# Fitting a nanobody to a Pcc1-like subunit of the KEOPS complex

A surface that mixes oily and charged side chains poses a chemical problem: a binder must cover the hydrophobic groups without leaving polar ones cut off from both water and a partner. Such a mixture lines the helix and strand surface considered here, on the KEOPS complex Pcc1-like subunit of a Euryarchaeota archaeon. The binder is a 120-residue nanobody (VHH).

Target sequence: MQKAFLEFHHPRADVIERALKPESAEPMPKTSVRISKDGDRITLDIESQDMNGLRAAINSYLRWIDMTVRITDRIGE

Starting nanobody: QVQLQESGGGLVQAGGSLRLSCAASGSIYRIFLMGWYRQAPGKQRELLASITLYGVKAYADSVKDRFTISRDNAKNTVYLQINSLKPEDTAVYYCNSIIETWSGEEDEYWGQGTQVTVSS

Predicted complex (target, then binder):
Amino acid sequence: MQKAFLEFHHPRADVIERALKPESAEPMPKTSVRISKDGDRITLDIESQDMNGLRAAINSYLRWIDMTVRITDRIGE
Amino acid sequence: QVQLQESGGGLVQAGGSLRLSCAASGSIYRIFLMGWYRQAPGKQRELLASITLYGVKAYADSVKDRFTISRDNAKNTVYLQINSLKPEDTAVYYCNSIIETWSGEEDEYWGQGTQVTVSS
Repeated sequence: MQKAFLEFHHPRADVIERALKPESAEPMPKTSVRISKDGDRITLDIESQDMNGLRAAINSYLRWIDMTVRITDRIGE
Repeated sequence: QVQLQESGGGLVQAGGSLRLSCAASGSIYRIFLMGWYRQAPGKQRELLASITLYGVKAYADSVKDRFTISRDNAKNTVYLQINSLKPEDTAVYYCNSIIETWSGEEDEYWGQGTQVTVSS
């Protein structure tokens, strides 16, 4: 079992978490993701059966987080 | 072309620290993420840490309390501070990045690796 954790801060963490949560609830083969928020801090805990799966999941979520943050920042302008 | 060059490895006593650097150069429009992996002899390459353009960080649980990733976007450089080193941290440390070039092509790149050796 391979484990990783992602962490970032955003002033609109409540919006970011709500956008990310539906995807984290979907079952993924060999991979589980849990999202939590504490104030402005968002944390994702990712587990996968092997390193290739872990890497794929991390890259996918990092891209999705990047897009979600960019959209949220643009709306707040 | 895109190239990644690691530096900062070497021999260190257990309990010591090193700061690894990885500089990206070439036809770079945007670096989406940079990160660090390591591979010990006979082991699979394992993720240590990654960081995105917006500062989103990922850490393997095994190192999250001892390793710190950071980046300098102006220099296209990522750093890995590795503290409280143990002999089991001995490995080749590889830089990895996902980079969009000016042609719009996005691809994954690896450095050549830098050796870290921790003596007891």

All structures and binding effects described here are computed, and none is measured. Residues are numbered sequentially along each chain, without an antibody numbering scheme. Each step edits the binder and compares it with the baseline, the best design so far. The first baseline is the starting nanobody, which has no reliably predicted position on the target.

## Step 1: A58I and I98T

The short version for A58I in CDR2 with I98T in CDR3: likely worse binding. One edit adds hydrophobic bulk, and the other replaces a hydrocarbon side chain with a smaller, polar one. Neither design docks reliably, so contacts cannot explain the difference. Both edits are dropped.

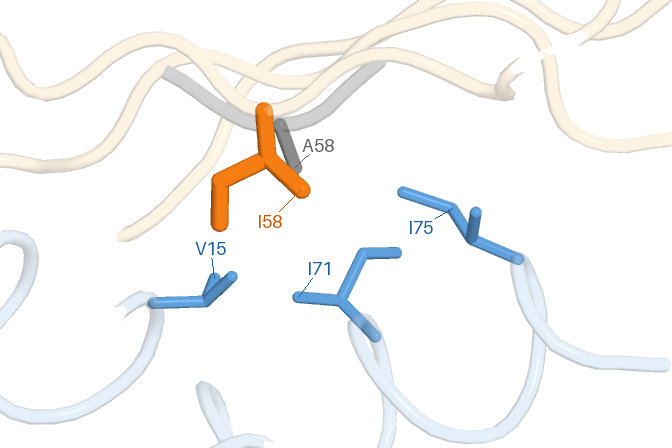
A58I near target V15, I71 and I75 in an overlay, with the old side chain gray, the new one orange and target residues blue, as in all close-ups. These views use one predicted model apiece and draw its polar contacts as dashes; the text goes by what most predictions agree on, which may be fewer bonds.

## Step 2: S50E, Y54P and E108Q

If S50E and Y54P in CDR2 and E108Q in CDR3 are applied together, binding is predicted to go down. The set adds a negative charge at one position, removes one at another and constrains the CDR2 backbone with proline. With the binding mode still undefined, no single cause can be assigned, and the baseline stays.

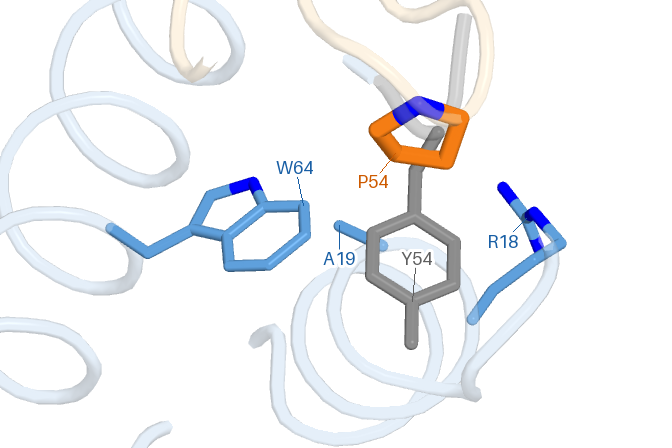
Y54P in an overlay, with target R18, A19 and W64.

## Step 3: Y59R

With Y59R in CDR2, the nanobody's predicted grip on the target is tighter than before. A well-defined complex appears, in which binder R59 lies against target F5 and forms a main-chain hydrogen bond with it. Nearby, binder K57 pairs its backbone with target E7, so CDR2 runs alongside a target strand.

Tyrosine has the same backbone groups, so that hydrogen bond alone does not explain the gain. Arginine's long, flexible, positive side chain may better suit a strand bearing both an aromatic ring and an acid. Y59R enters the baseline.

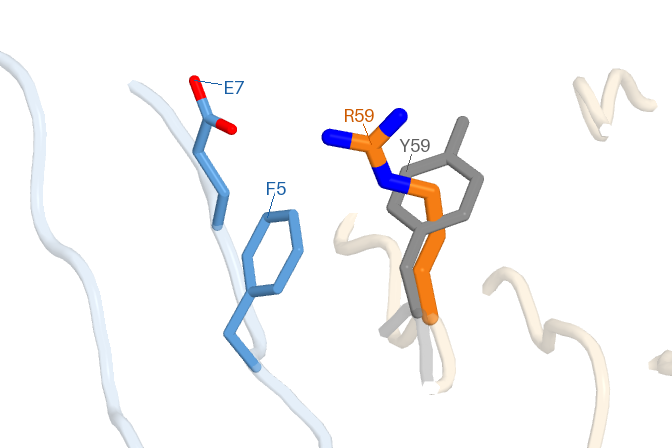
Y59R with target F5 and E7.

## Step 4: R30K and T52M

Under R30K in CDR1 and T52M in CDR2, interaction with the target is predicted to be disfavoured. Binder R30 sits near target R70, and lysine keeps that like charge. Binder T52 rests on target L62, where the longer methionine may not fit. The variant has no dependable placement to confirm this, and neither edit is kept.

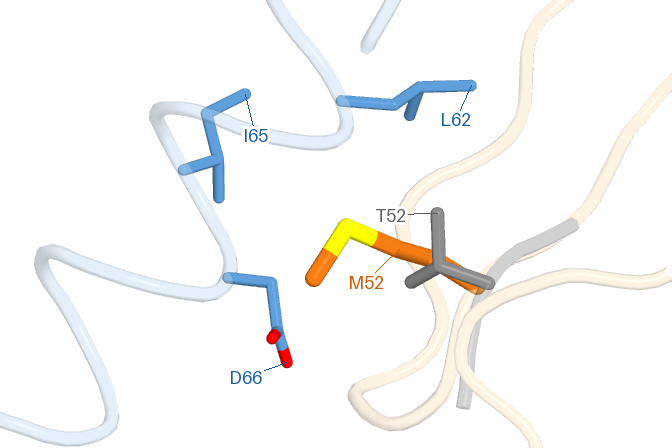
T52M with target L62, I65 and D66.

## Step 5: F32I and K57R

With F32I in CDR1 and K57R in CDR2, the modelled interaction is essentially undisturbed. Binder F32 covers target L62, R63 and D66, whereas isoleucine reaches only R63. New contacts may compensate: binder L33 meets target N59, and binder T52 packs against and hydrogen-bonds to target D66. Arginine at 57 preserves the backbone bond to target E7. The baseline is unchanged.

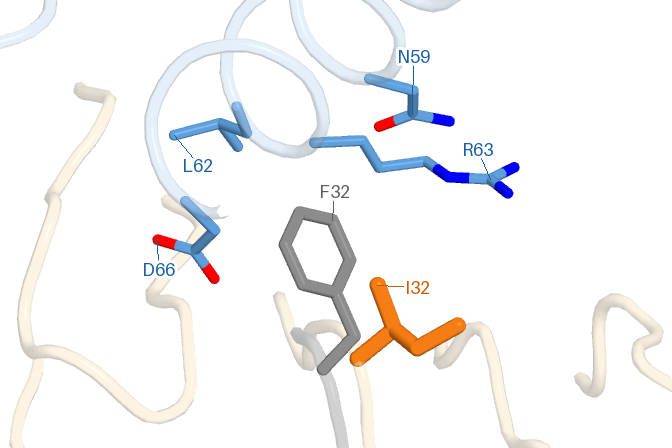
F32I with target N59, L62, R63 and D66.

## Step 6: F32Y, A58Q and R59Y

As far as predicted binding goes, F32Y in CDR1 with A58Q and R59Y in CDR2 is strongly detrimental, and the complex is no longer well defined. Reversing step 3 is one plausible cause. Glutamine also brings a polar amide to where binder A58 touches the hydrophobic target L6, and tyrosine adds a hydroxyl to the ring lying on the helix. These effects cannot be separated, and the set is discarded.

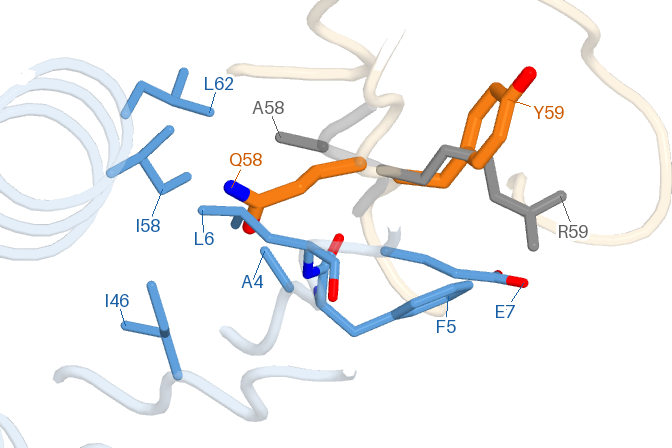
A58Q and R59Y in an overlay, with target residues including F5, L6, E7, I58 and L62.

## Step 7: V56I, R59I and E108Y

The short version for V56I and R59I in CDR2 with E108Y in CDR3: likely much worse binding. In the baseline, binder V56 nestles among target F8, L62 and I65, and binder E108 forms a salt bridge with target R55. The edits enlarge the valine, remove that acid and replace the arginine from step 3. Any of these could account for the loss of reliable docking, and none is retained.

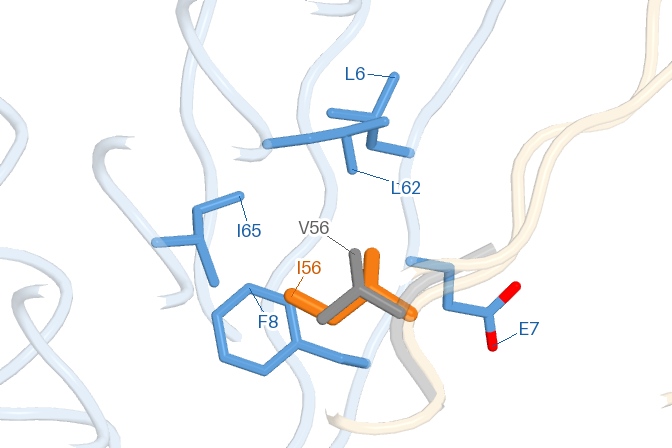
V56I in an overlay, with target L6, E7, F8, L62 and I65.

## Step 8: K57L

If K57L is applied to CDR2, binding is expected to stay about flat. Leucine keeps the main-chain bond to target E7 and adds some packing against it. Losing a positive charge beside this acid has little predicted cost, which suggests that the position contributes mainly through its backbone. The baseline keeps K57.

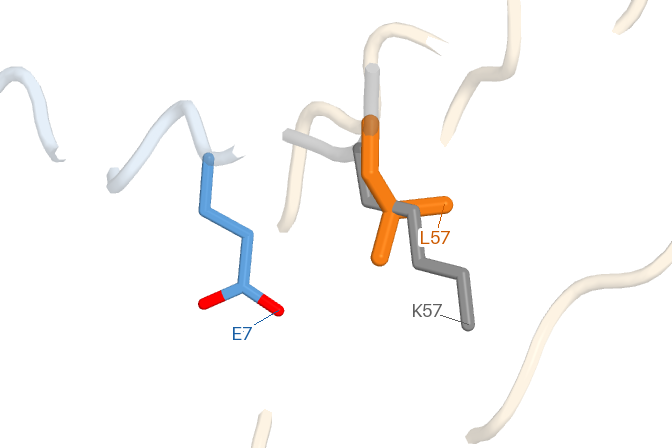
K57L with target E7.

## Step 9: L33I and A58P

With L33I in CDR1 and A58P in CDR2, the predicted grip is far looser than before. Binder L33 and A58 normally touch target L62 and L6, respectively, but the variant cannot be placed with confidence. Isoleucine moves the branch point closer to the backbone. Proline lacks an amide hydrogen and may distort the segment that pairs with the target strand, although this step does not isolate it. Both are dropped.

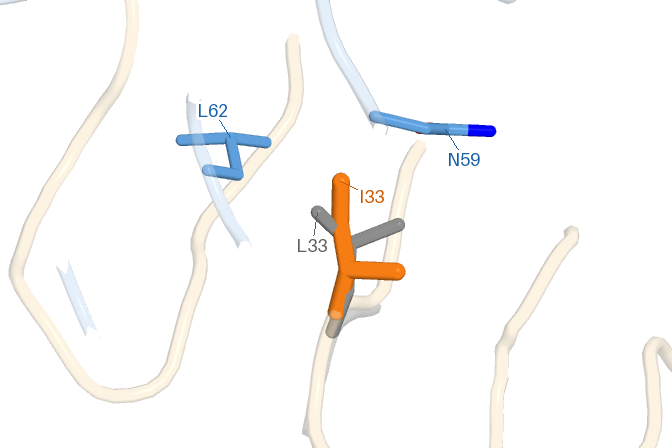
L33I in an overlay, with target N59 and L62.

## Step 10: F32D

Under F32D in CDR1, the computed interaction is roughly unaffected. Aspartate trades the ring's packing on target L62, R63 and D66 for a salt bridge with R63. Binder L33 and T52 gain the same contacts as in step 5, while binder K64 leaves target F5. The gains and losses appear to balance, so an aromatic ring seems dispensable here. F32 remains in the baseline.

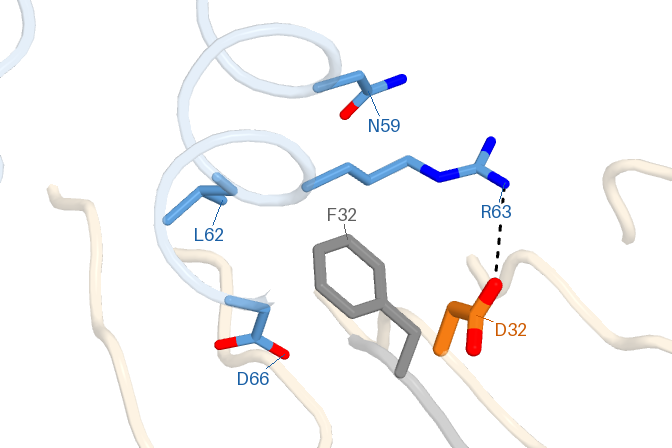
F32D with target N59, L62, R63 and D66.

## Step 11: Y54M and K57I

Due to Y54M and K57I, both in CDR2, the predicted interaction is reinforced. Methionine stays on target D66 but gives up tyrosine's contact with target R70. Isoleucine maintains the backbone bond to target E7, and binder R59 stops packing on target F5.

The contacts do not explain the gain. A flexible methionine may settle more easily on the helix, but neither edit is tested alone. Both join the baseline.

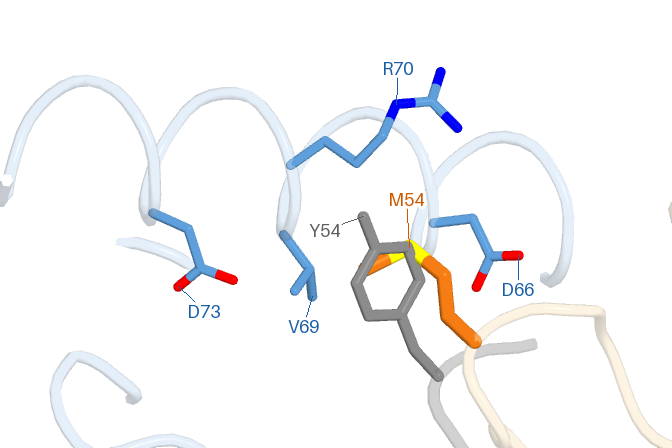
Y54M with target D66, V69, R70 and D73.

## Step 12: A58V

As far as predicted binding goes, A58V in CDR2 is strongly detrimental. The methyl group of binder A58 sits against target L6 and L62, where strand and helix meet. Valine matches that hydrophobic chemistry, yet the variant has no trustworthy docking position. Its extra bulk may be hard to accommodate in this baseline, where the neighbouring I57 also branches at the beta carbon. The edit is set aside.

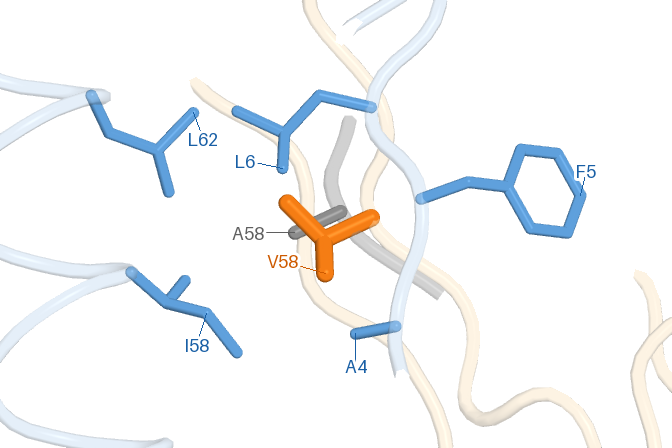
A58V with target A4, F5, L6, I58 and L62.

## Step 13: F32V and L33R

The short version for F32V with L33R, both in CDR1: likely worse binding. Valine makes no persistent contact where phenylalanine covers target R63 and D66. Arginine improves on leucine's glancing touch, hydrogen-bonding to target N59 and packing on target L62.

Since other replacements of F32 are tolerated, its loss need not be the cause. Bringing a positive charge toward target R63 may also carry a cost. The baseline stands.

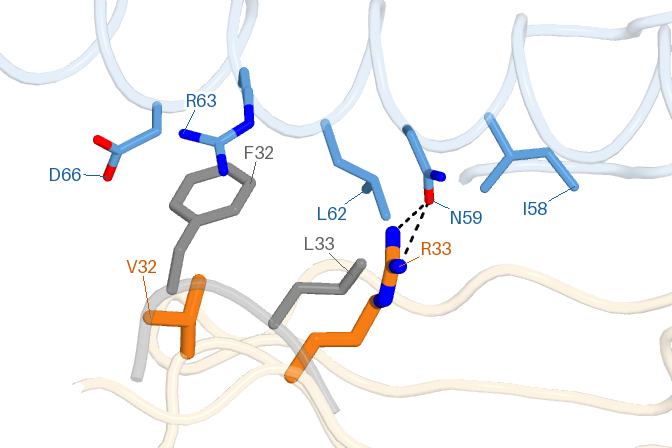
F32V and L33R with target I58, N59, L62, R63 and D66.

## Step 14: F32N, M54Y and R59Y

If F32N in CDR1 is applied with M54Y and R59Y in CDR2, binding is predicted to fall sharply, leaving no well-defined complex. Asparagine offers neither phenylalanine's broad surface nor aspartate's charge to target R63. The other edits undo step 3 and part of step 11. The result is consistent with a preference for binder R59 without isolating it, and all three edits are dropped.

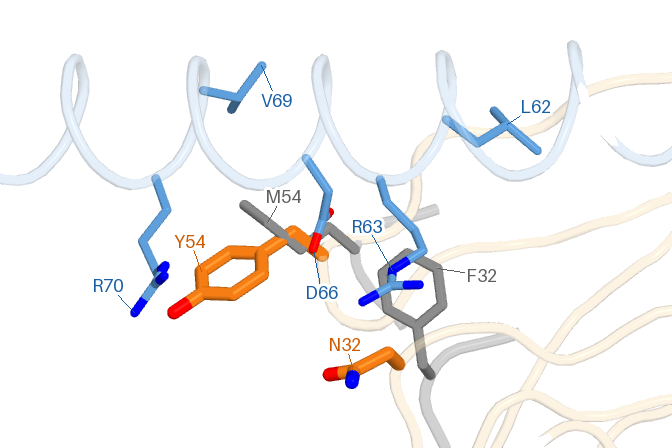
M54Y and F32N with target L62, R63, D66, V69 and R70.

## Step 15: R30S

With R30S in CDR1, the predicted grip is no tighter or looser than before. Binder R30 lies near target R70 in an earlier model, but in this comparison neither arginine nor serine holds a lasting contact. There is probably little repulsion to relieve, and R30 stays.

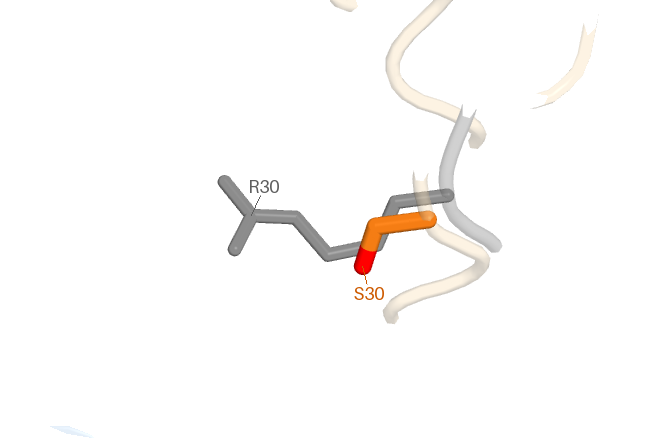
R30S, with no target residue close enough to be drawn.

## Step 16: F32R, L33P and E108L

Under F32R and L33P in CDR1 with E108L in CDR3, the predicted interaction is heavily disfavoured. Arginine puts a like charge by target R63, proline restricts the backbone near target N59 and L62, and leucine cannot form the salt bridge to target R55. Each is a plausible reason why the docking becomes uncertain. None is carried forward.

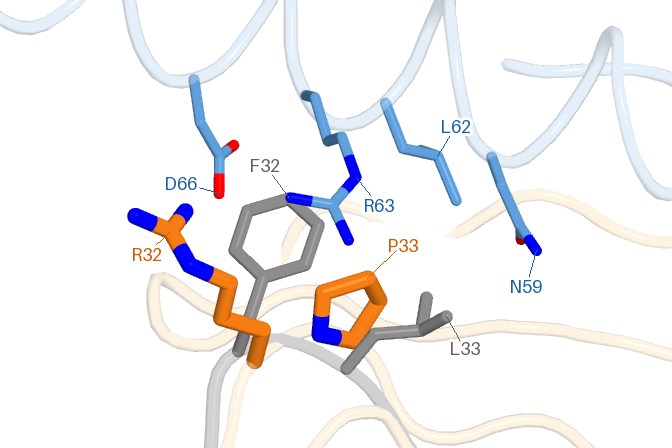
F32R and L33P in an overlay, with target N59, L62, R63 and D66.

## Step 17: I98Q

With I98Q in CDR3, the modelled interaction is largely undisturbed. Isoleucine only grazes target N59 and R63, while glutamine packs on the first and hydrogen-bonds to the second. Binder L33 also settles against both, and the backbone of binder L53 bonds to target D66. The amide suits these polar partners, but the new bonds may only repay the cost of displacing water. The baseline keeps I98.

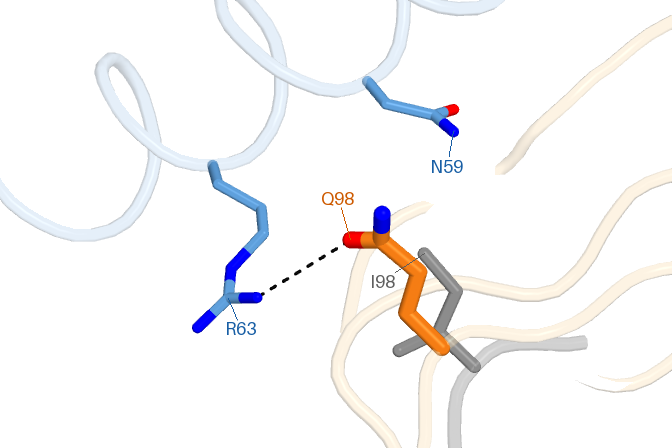
I98Q with target N59 and R63.

## Step 18: I57L, A58V and I98Q

As far as predicted binding goes, I57L and A58V in CDR2 with I98Q in CDR3 are highly beneficial. Leucine keeps the backbone bond to target E7. Valine retains alanine's contacts with target L6 and L62 and also reaches target I58. Glutamine hydrogen-bonds to target N59 and R63, and the binder's framework residue Y37 gains a hydrogen bond to target R55.

Alone, A58V is predicted to be very harmful and I98Q neutral, so the benefit depends on context. Leucine branches farther from the backbone than isoleucine and may let the adjacent valine seat properly, although glutamine may contribute too. All three enter the baseline.

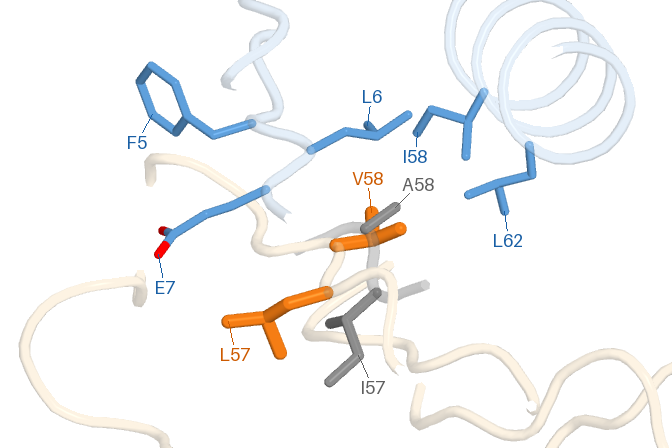
A58V and I57L with target F5, L6, E7, I58 and L62.

## Step 19: L57T

The short version for L57T in CDR2: likely much worse binding. The backbone bond to target E7 disappears, and threonine only brushes target E7 and F8. Binder F32 leaves target L62 and D66, and binder Y37 loses its bond to target R55. New contacts from binder L33, L47 and T52 apparently do not compensate.

Threonine, like isoleucine, is beta-branched. Isoleucine is accepted beside binder A58, but both variants with a beta-branched residue beside V58 fare poorly, suggesting that this pairing is the difficulty. L57 is retained.

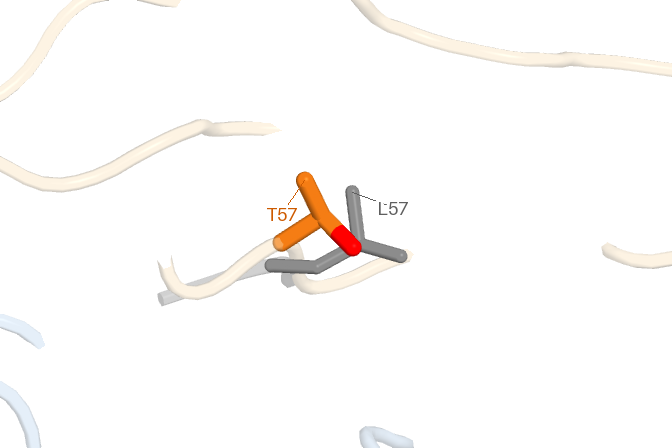
L57T in an overlay, with no target residue close enough to be drawn.

## What the predictions favour

The best design is that of step 18, carrying Y54M, K57L, A58V, Y59R and I98Q. It has a confidently modelled interface and is predicted to bind far better than the starting nanobody.

Final nanobody: QVQLQESGGGLVQAGGSLRLSCAASGSIYRIFLMGWYRQAPGKQRELLASITLMGVLVRADSVKDRFTISRDNAKNTVYLQINSLKPEDTAVYYCNSQIETWSGEEDEYWGQGTQVTVSS

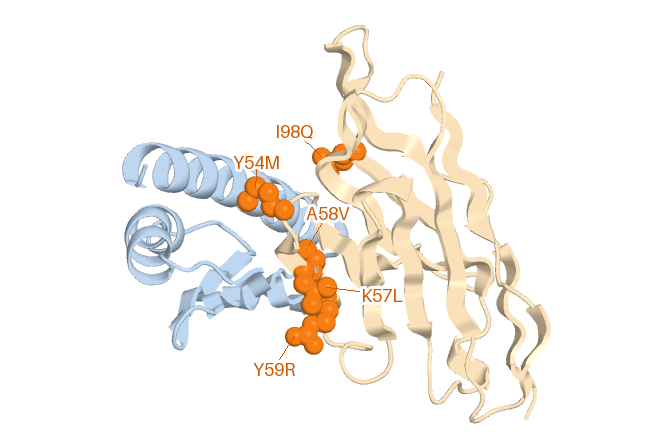
The whole final complex, with the target pale blue, the binder pale orange and side chains that differ from the start as orange spheres.

Along the target strand, the predictions favour backbone pairing: binder L57, R59 and D61 bond to target E7, F5 and K3, respectively. Arginine is preferred at binder position 59, and in the final model it also forms a salt bridge with target E7.

Between strand and helix, they favour compact hydrophobic side chains. Binder V56 meets target F8, L62 and I65, and binder V58 meets target L6, I58 and L62. The latter valine is favoured only in the company of binder L57 and Q98. Farther along the helix, binder M54 covers target D66 and V69.

The helix's polar face is matched by acids and hydrogen-bonding groups. Binder E108 and Y37 engage target R55, binder E106 pairs with target R63, and binder Q98 bonds to target N59 and R63. Binder position 32 accepts phenylalanine, isoleucine or aspartate in the backgrounds tried, and position 30 appears to matter little.

The predictions argue against isoleucine or threonine at binder position 57 beside V58. Less firmly, because these edits appear only in combinations, they also argue against replacing binder R59 or E108, introducing proline into CDR1 or CDR2, and placing arginine at binder position 32 or 33, near target R63.